# Editing a minibinder against an Enterococcus GTP pyrophosphokinase

The target was GTP pyrophosphokinase from Enterococcus hulanensis.

Target sequence: MRQVSKDLLNAKKIAHKVHYGQVDKAGIAYFEHVKFVSDLGETLDEKIVGYLHDVIEDSEMTIEGLNEYGFSNDILNAIEAITRKKDESWNKYICRVFNNLLATKVKLNDLTHNSDLTRITSPKKVDYDRLAKYKKAIAKLEKVINETNRTLSRLH

Starting binder: SAAEELEELFEFADEVFRRLDRLVRASRDPEDREEFRRLARLKREADEARERFRRRGRDDRESIERDISRMEDITFEMALLRREVLARRRR

Predicted structure:
Amino acid sequence: MRQVSKDLLNAKKIAHKVHYGQVDKAGIAYFEHVKFVSDLGETLDEKIVGYLHDVIEDSEMTIEGLNEYGFSNDILNAIEAITRKKDESWNKYICRVFNNLLATKVKLNDLTHNSDLTRITSPKKVDYDRLAKYKKAIAKLEKVINETNRTLSRLH
Amino acid sequence: SAAEELEELFEFADEVFRRLDRLVRASRDPEDREEFRRLARLKREADEARERFRRRGRDDRESIERDISRMEDITFEMALLRREVLARRRR
């Protein structure tokens, strides 16, 4: 039986509070999205960042506020990297995300969930256009992960 | 607008290219020679997109949207190449 860490429980509580009453594009409680992204995580850190990946964008939460909960610098740096900046173009944002491997893996999970059109009743052109954009980003993030693994293999 | 988005991509490509070109020119590492060839190819493709934009104008939405897609791929590849070069040199 897998032990649940204090950091994971805190991340879940923060996300539940921050996203309370918020719905996604499909009309589903936004907490279900961040939970799904967390569940796709393979490591504890990926699960924690999965819960928290939108809390700064969607609330008054700050990196300093999250630091007070005792999250590691690796987690805080990934949350900062995955948070889109004001006036940052999509392409520039994605290129910035891939400089942080943890953020890359969580963003891949985020886009995977957001690319599931079965969650949308009667998808329209805008939904298909968004899907095309997300699939391109998924391919790019997968390439970054593959290139990082290839680089690490050459060091050994 | 689409035209403004494409112009921003040209500027981003110029920025990443200049930084990476300086880094590669300063290197004596033979592996950087292959990366320089990749960078040169990407620069040529970006210049071709810039020339198409100049020639076809700001109102050719389909040409602009195709070149936005191409420039997104080009800027991504340049940025990835820069990441690979910097990572190798930290070792």

All structures and binding effects described here were computed by a prediction model, not measured.

## 1. Positions 5 and 8

With aspartate in place of Glu5 and glutamine in place of Glu8, the modelled interface deteriorated. Neither glutamate, both on the binder's first helix, had held a steady target contact, yet the variant could not be docked with confidence. The contacts did not explain why, and the starting design remained the parent.

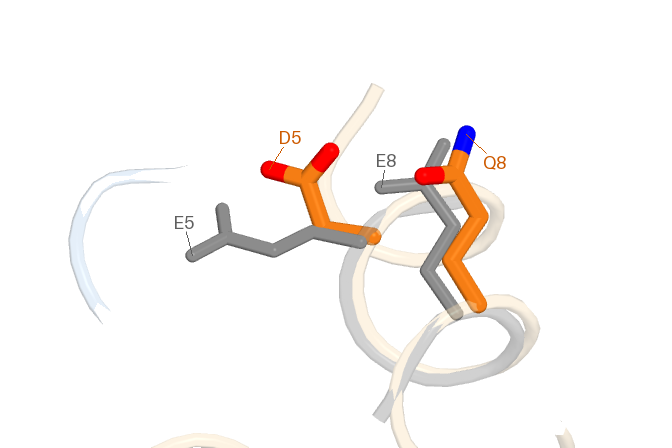
Asp5 and Gln8 overlaid on the parent's pose, with old side chains gray, new ones orange and no target residue (blue elsewhere) near enough to draw. Throughout, dashed lines are the polar contacts of just the one model drawn; the description keeps to bonds found in a majority of the models.

## 2. Position 91

Proline in place of the binder's Arg91 left predicted binding about the same. The arginine, in the terminal loop, had rested against target Leu155, while proline made no lasting contact. That peripheral contact seemed dispensable, and the parent was kept.

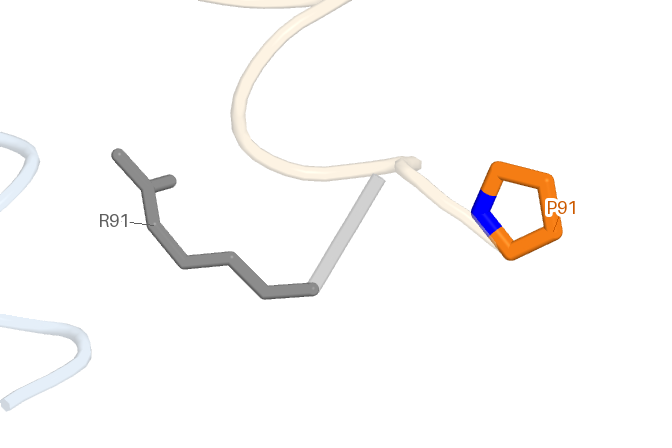
Proline in place of Arg91, with the old binder overlaid on the new pose and no target residue near enough to draw.

## 3. Position 83

Glutamate in place of Arg83 was disfavored by the calculation. From the binder's third helix, arginine had lain against target Phe98 and hydrogen-bonded to its backbone and to target Thr148. Glutamate cannot normally donate hydrogen bonds, which may explain why no reliable pose emerged. The edit was dropped.

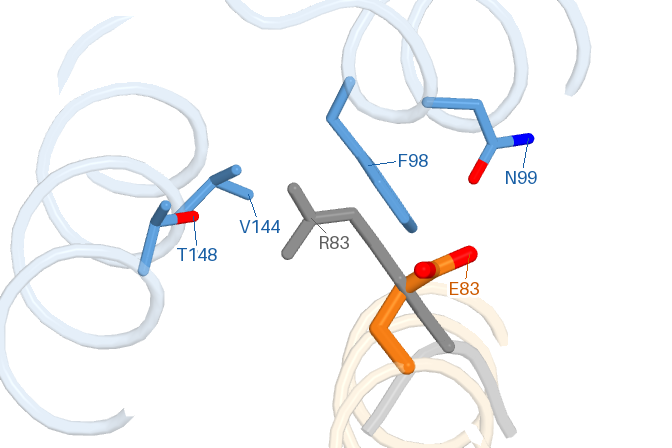
Glutamate in place of Arg83, overlaid on the parent's pose near target Phe98, Asn99, Val144 and Thr148.

## 4. Positions 9, 72 and 83

A variant with glutamine in place of Leu9, asparagine in place of Glu72 and isoleucine in place of Arg83 was predicted to bind worse. Leu9 and Glu72 had both touched target Asn91, and Glu72 had formed a salt bridge with target Lys136. Isoleucine could not supply arginine's hydrogen bonds, but with an uncertain pose no single edit could be blamed. None was kept.

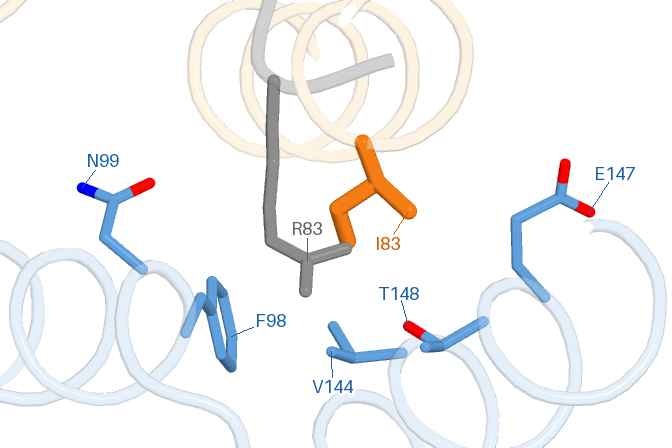
Isoleucine in place of Arg83, near target Phe98, Asn99, Val144, Glu147 and Thr148.

## 5. Positions 79 and 83

The modelled interface deteriorated sharply with glycine in place of Ala79 and asparagine in place of Arg83. Both original residues had leaned on target Phe98, and the variant found no dependable pose. Glycine removes a methyl group and loosens helices, while asparagine may have been too short to reach the target backbone. The parent stood.

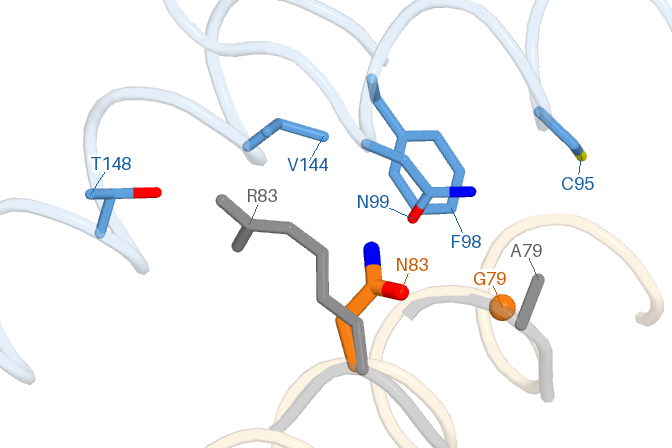
Gly79 and Asn83 overlaid on the parent's pose, near target Cys95, Phe98, Asn99, Val144 and Thr148.

## 6. Positions 72 and 83

Methionine in place of Glu72, together with histidine in place of Arg83, was strongly favored and gave a new parent. Met72 gave up the salt bridge to target Lys136 and lay against target Asn91, Cys95 and Lys140, a surface plausibly suited to a flexible, nonpolar chain. His83 kept the hydrogen bond to the target's Phe98 backbone and settled against Asn99, Asn100 and Leu101.

The pose also shifted, bringing binder Glu5 and Glu8 onto target Ser89. Binder Leu9 and Thr75 lost their contacts with target Asn91, and binder Glu77 its salt bridge with target Lys143. The credit could not be divided between the edits.

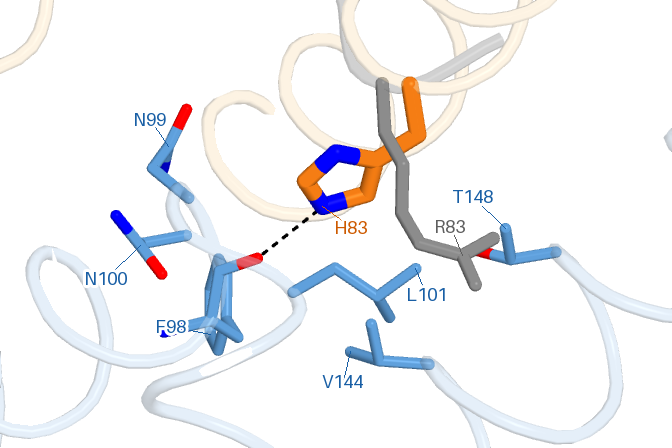
Histidine in place of Arg83, with the old binder overlaid on the new pose, near target Phe98, Asn99, Asn100, Leu101, Val144 and Thr148.

## 7. Positions 5, 9 and 80

With proline in place of Glu5 and methionine in place of both Leu9 and Leu80, the binder was predicted to bind much worse. Glu5 had touched target Ser89 and hydrogen-bonded to target Asn91, and proline did neither. Met9 added target Cys95 to its contact with Lys92, while Met80 stayed on target Val144 and Glu147. Proline, which also disrupts helices, was the likeliest culprit, though it was not tested alone. All three edits were discarded.

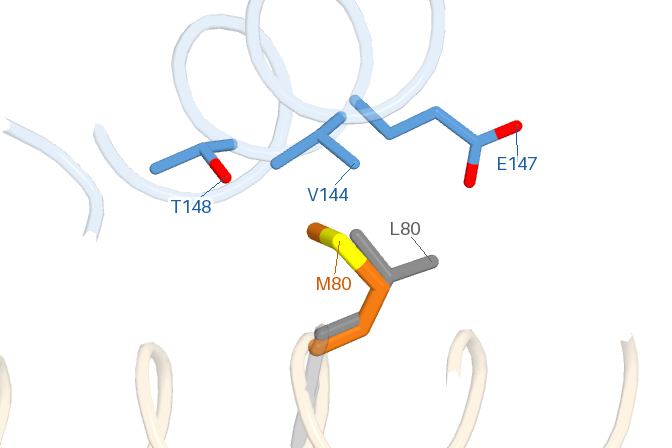
Methionine in place of Leu80, near target Val144, Glu147 and Thr148.

## 8. Positions 12 and 75

Histidine in place of Phe12 and asparagine in place of Thr75 improved the modelled interface, and both were carried forward. His12 retained phenylalanine's packing against target Lys92, Cys95 and Arg96 and added a hydrogen bond to target Asn99. Asn75 touched target Cys95, as threonine had. Binder Arg82 also reached target Asn99, while binder Val16 left it. A ring able to both pack and hydrogen-bond was a plausible, but not isolated, source of the gain.

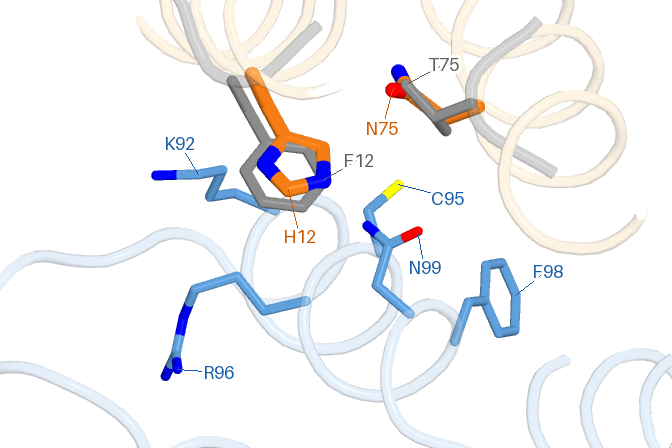
His12 and Asn75, near target Lys92, Cys95, Arg96, Phe98 and Asn99.

## 9. Position 8

Glutamine in place of Glu8 was predicted to bind better, and this variant became the parent. Gln8 preserved the hydrogen bonds to target Ser89 and the packing on target Lys92, and added a bond to the backbone of target Asp87. Its amide can donate to a backbone carbonyl, and removing a negative charge near the target's Asp87 and Glu88 probably helped too. The same edit had been part of the disfavored first variant, before the shift in pose brought it to this loop.

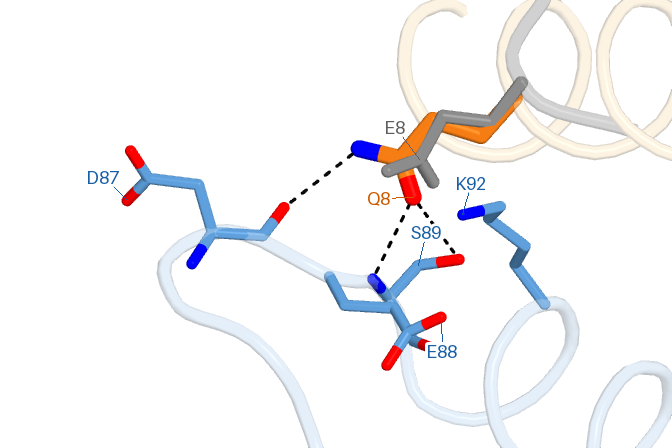
Glutamine in place of Glu8, near target Asp87, Glu88, Ser89 and Lys92.

## 10. Positions 79 and 82

The calculation strongly disfavored isoleucine in place of Ala79 combined with leucine in place of Arg82. Ile79 touched target Cys95 as well as Phe98, whereas Leu82 only grazed target Asn99. Binder Leu9, His12 and Met72 lost contact with target Lys92, Arg96 and Phe98, respectively. This suggested that the bulky isoleucine had wedged the surfaces apart. The parent was retained.

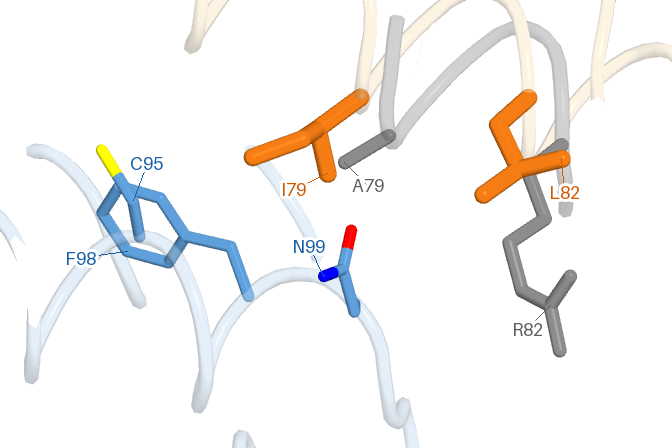
Ile79 and Leu82, near target Cys95, Phe98 and Asn99.

## 11. Position 80

Glutamine in place of Leu80 made the modelled interface deteriorate greatly and was not kept. Leucine had covered target Val144 and Glu147, but glutamine touched only Glu147, and binder Met72 slipped off target Phe98. As a lone edit, it was good evidence that the target's nonpolar Val144 favored a hydrophobic partner here.

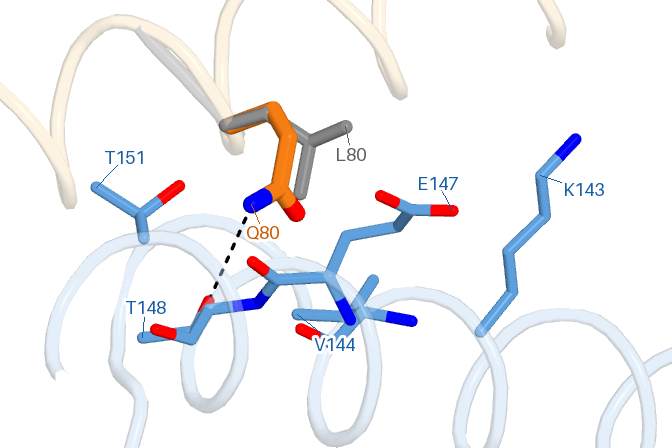
Glutamine in place of Leu80, near target Lys143, Val144, Glu147, Thr148 and Thr151.

## 12. Positions 9, 12 and 76

Serine in place of Leu9, methionine in place of His12 and glutamine in place of Phe76 gave a variant predicted to bind far worse. Leucine had packed against target Asn91 and Lys92, while serine merely brushed Asn91. Met12 kept its packing but lost the hydrogen bond to target Asn99. Gln76 retained phenylalanine's contacts with target Phe98, Lys143 and Val144 and bonded to the backbone of target Lys140. The losses on the first helix may have outweighed that addition, and the parent stayed.

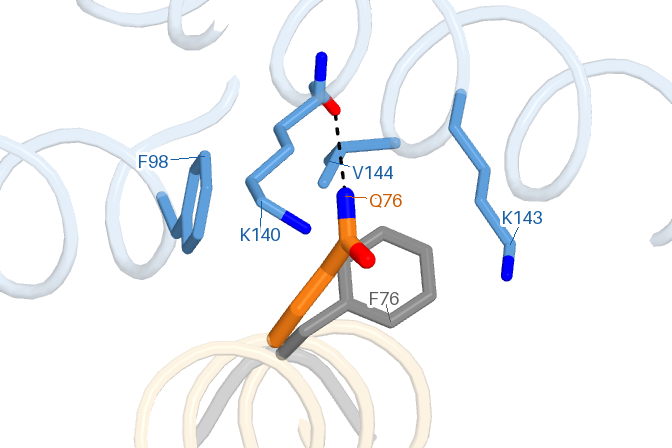
Glutamine in place of Phe76, near target Phe98, Lys140, Lys143 and Val144.

## 13. Positions 76 and 91

With glutamate in place of Phe76 and methionine in place of the binder's Arg91, the modelled interface deteriorated. Glu76 formed salt bridges with target Lys140 and Lys143 but lost target Val144, and Met91 sat more closely on target Leu155. The salt bridges perhaps failed to repay the cost of placing a charge beside the target's hydrophobic Phe98. Neither edit was adopted.

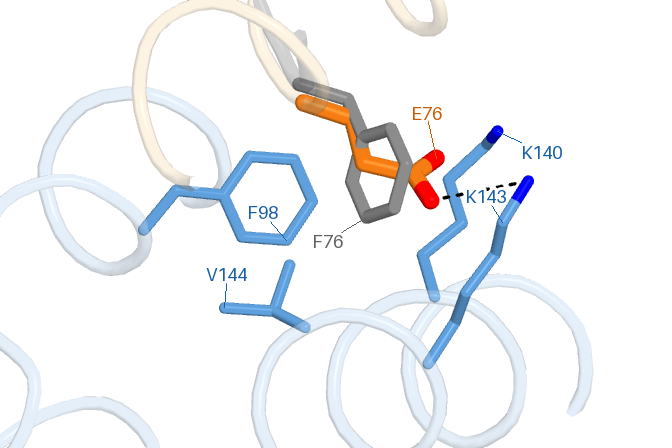
Glutamate in place of Phe76, near target Phe98, Lys140, Lys143 and Val144.

## 14. Positions 12 and 73

Phenylalanine in place of His12, with tyrosine in place of Asp73, was heavily disfavored. Phe12 packed as histidine had but could not hydrogen-bond to target Asn99. Tyr73 lost aspartate's salt bridge with target Lys140 and found no steady replacement. Either polar loss could have mattered, and the parent was unchanged.

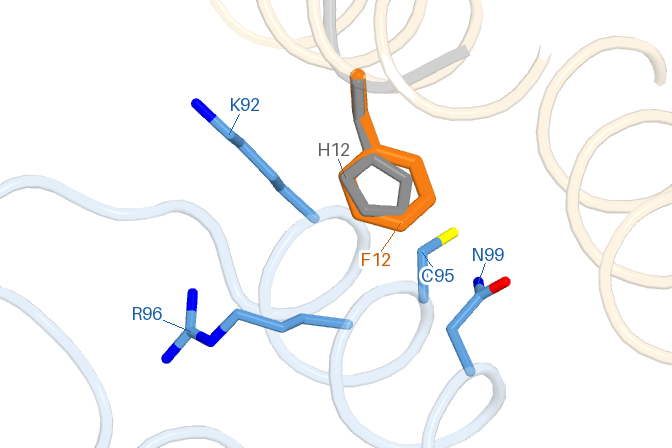
Phenylalanine in place of His12, near target Lys92, Cys95, Arg96 and Asn99.

## 15. Positions 5, 76 and 82

Aspartate in place of Glu5, alanine in place of Phe76 and leucine in place of Arg82 together improved the modelled interface, giving the next parent. Asp5 hydrogen-bonded to target Ser89 as well as Asn91, though the bond to the Asn91 backbone was lost. Ala76 kept only target Phe98, and Leu82 rested on target Asn99 as arginine had.

Binder Met72 now reached target Ile94, and binder Leu80 reached target Thr148, so removing the large ring may have let the helix sit closer. No edit was isolated, but Leu82's presence here pointed to Ile79 as the likelier problem in variant 10.

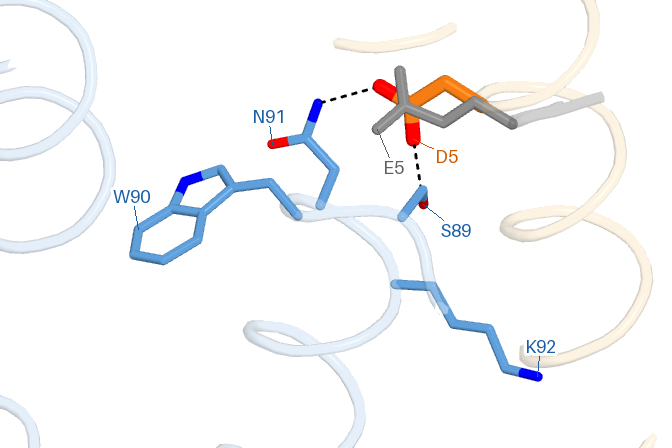
Aspartate in place of Glu5, near target Ser89, Trp90, Asn91 and Lys92.

## 16. Positions 5, 9 and 80

A variant carrying leucine in place of Asp5, phenylalanine in place of Leu9 and serine in place of Leu80 was predicted to bind much worse. It had no trustworthy pose, so its contacts could only be inferred. Leucine could not reproduce Asp5's hydrogen bonds, phenylalanine may have crowded target Asn91, Lys92 and Cys95, and serine was probably too small and polar to cover target Val144. The edits were dropped.

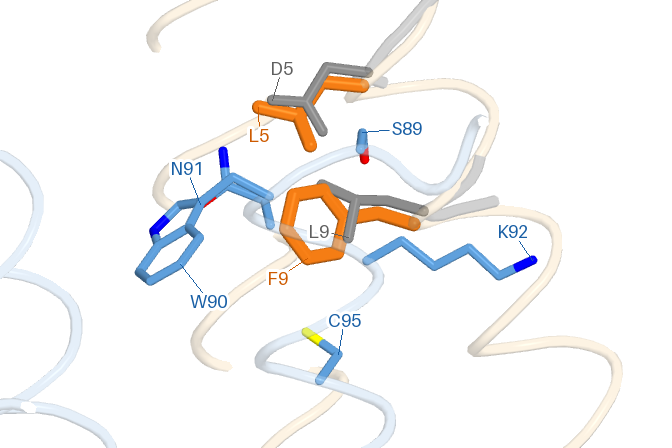
Leu5 and Phe9 overlaid on the parent's pose, near target Ser89, Trp90, Asn91, Lys92 and Cys95.

## The resulting design

Variant 15 was the best overall, with a confidently modelled interface and far better predicted binding than the start. It carried Asp5, Gln8, His12, Met72, Asn75, Ala76, Leu82 and His83.

Final binder: SAAEDLEQLFEHADEVFRRLDRLVRASRDPEDREEFRRLARLKREADEARERFRRRGRDDRESIERDISRMMDINAEMALLLHEVLARRRR

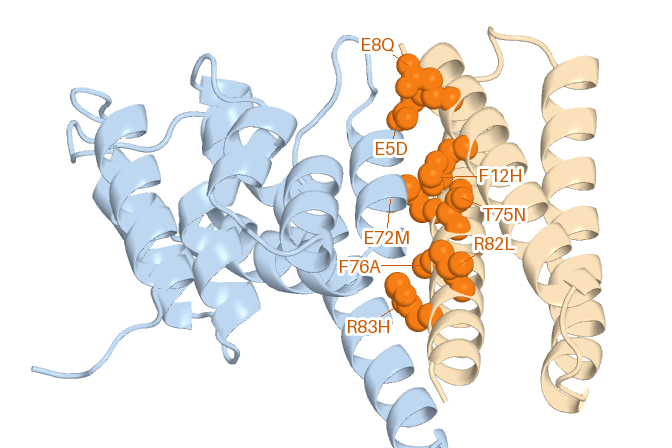
The final complex, with the target pale blue, the binder pale orange and side chains that differ from the start as orange spheres.

## What the predictions favored

On the binder's first helix, the predictions favored hydrogen-bonding side chains facing the target's Asp87 to Asn91 stretch: aspartate at 5 and, in the shifted pose, glutamine at 8. Leu9 supplied packing, and His12 combined packing with a hydrogen bond to target Asn99.

On the third helix, they favored flexible, nonpolar Met72 against target Ile94 and Cys95, small alanines at 76 and 79 against target Phe98, and hydrophobic Leu80 over target Val144. His83 bonded to the target's Phe98 backbone, and Asp73 paired with target Lys140. Only the preferences at 8 and 80 were isolated by single edits among these positions, along with the case against glutamate at 83.

The calculations argued for avoiding polar residues at 80, an acid at 83 and, less certainly, proline or leucine at 5, glycine or isoleucine at 79, and glutamine or glutamate at 76. Added salt bridges or closer contact at the binder's tail did not by themselves guarantee a better predicted interface.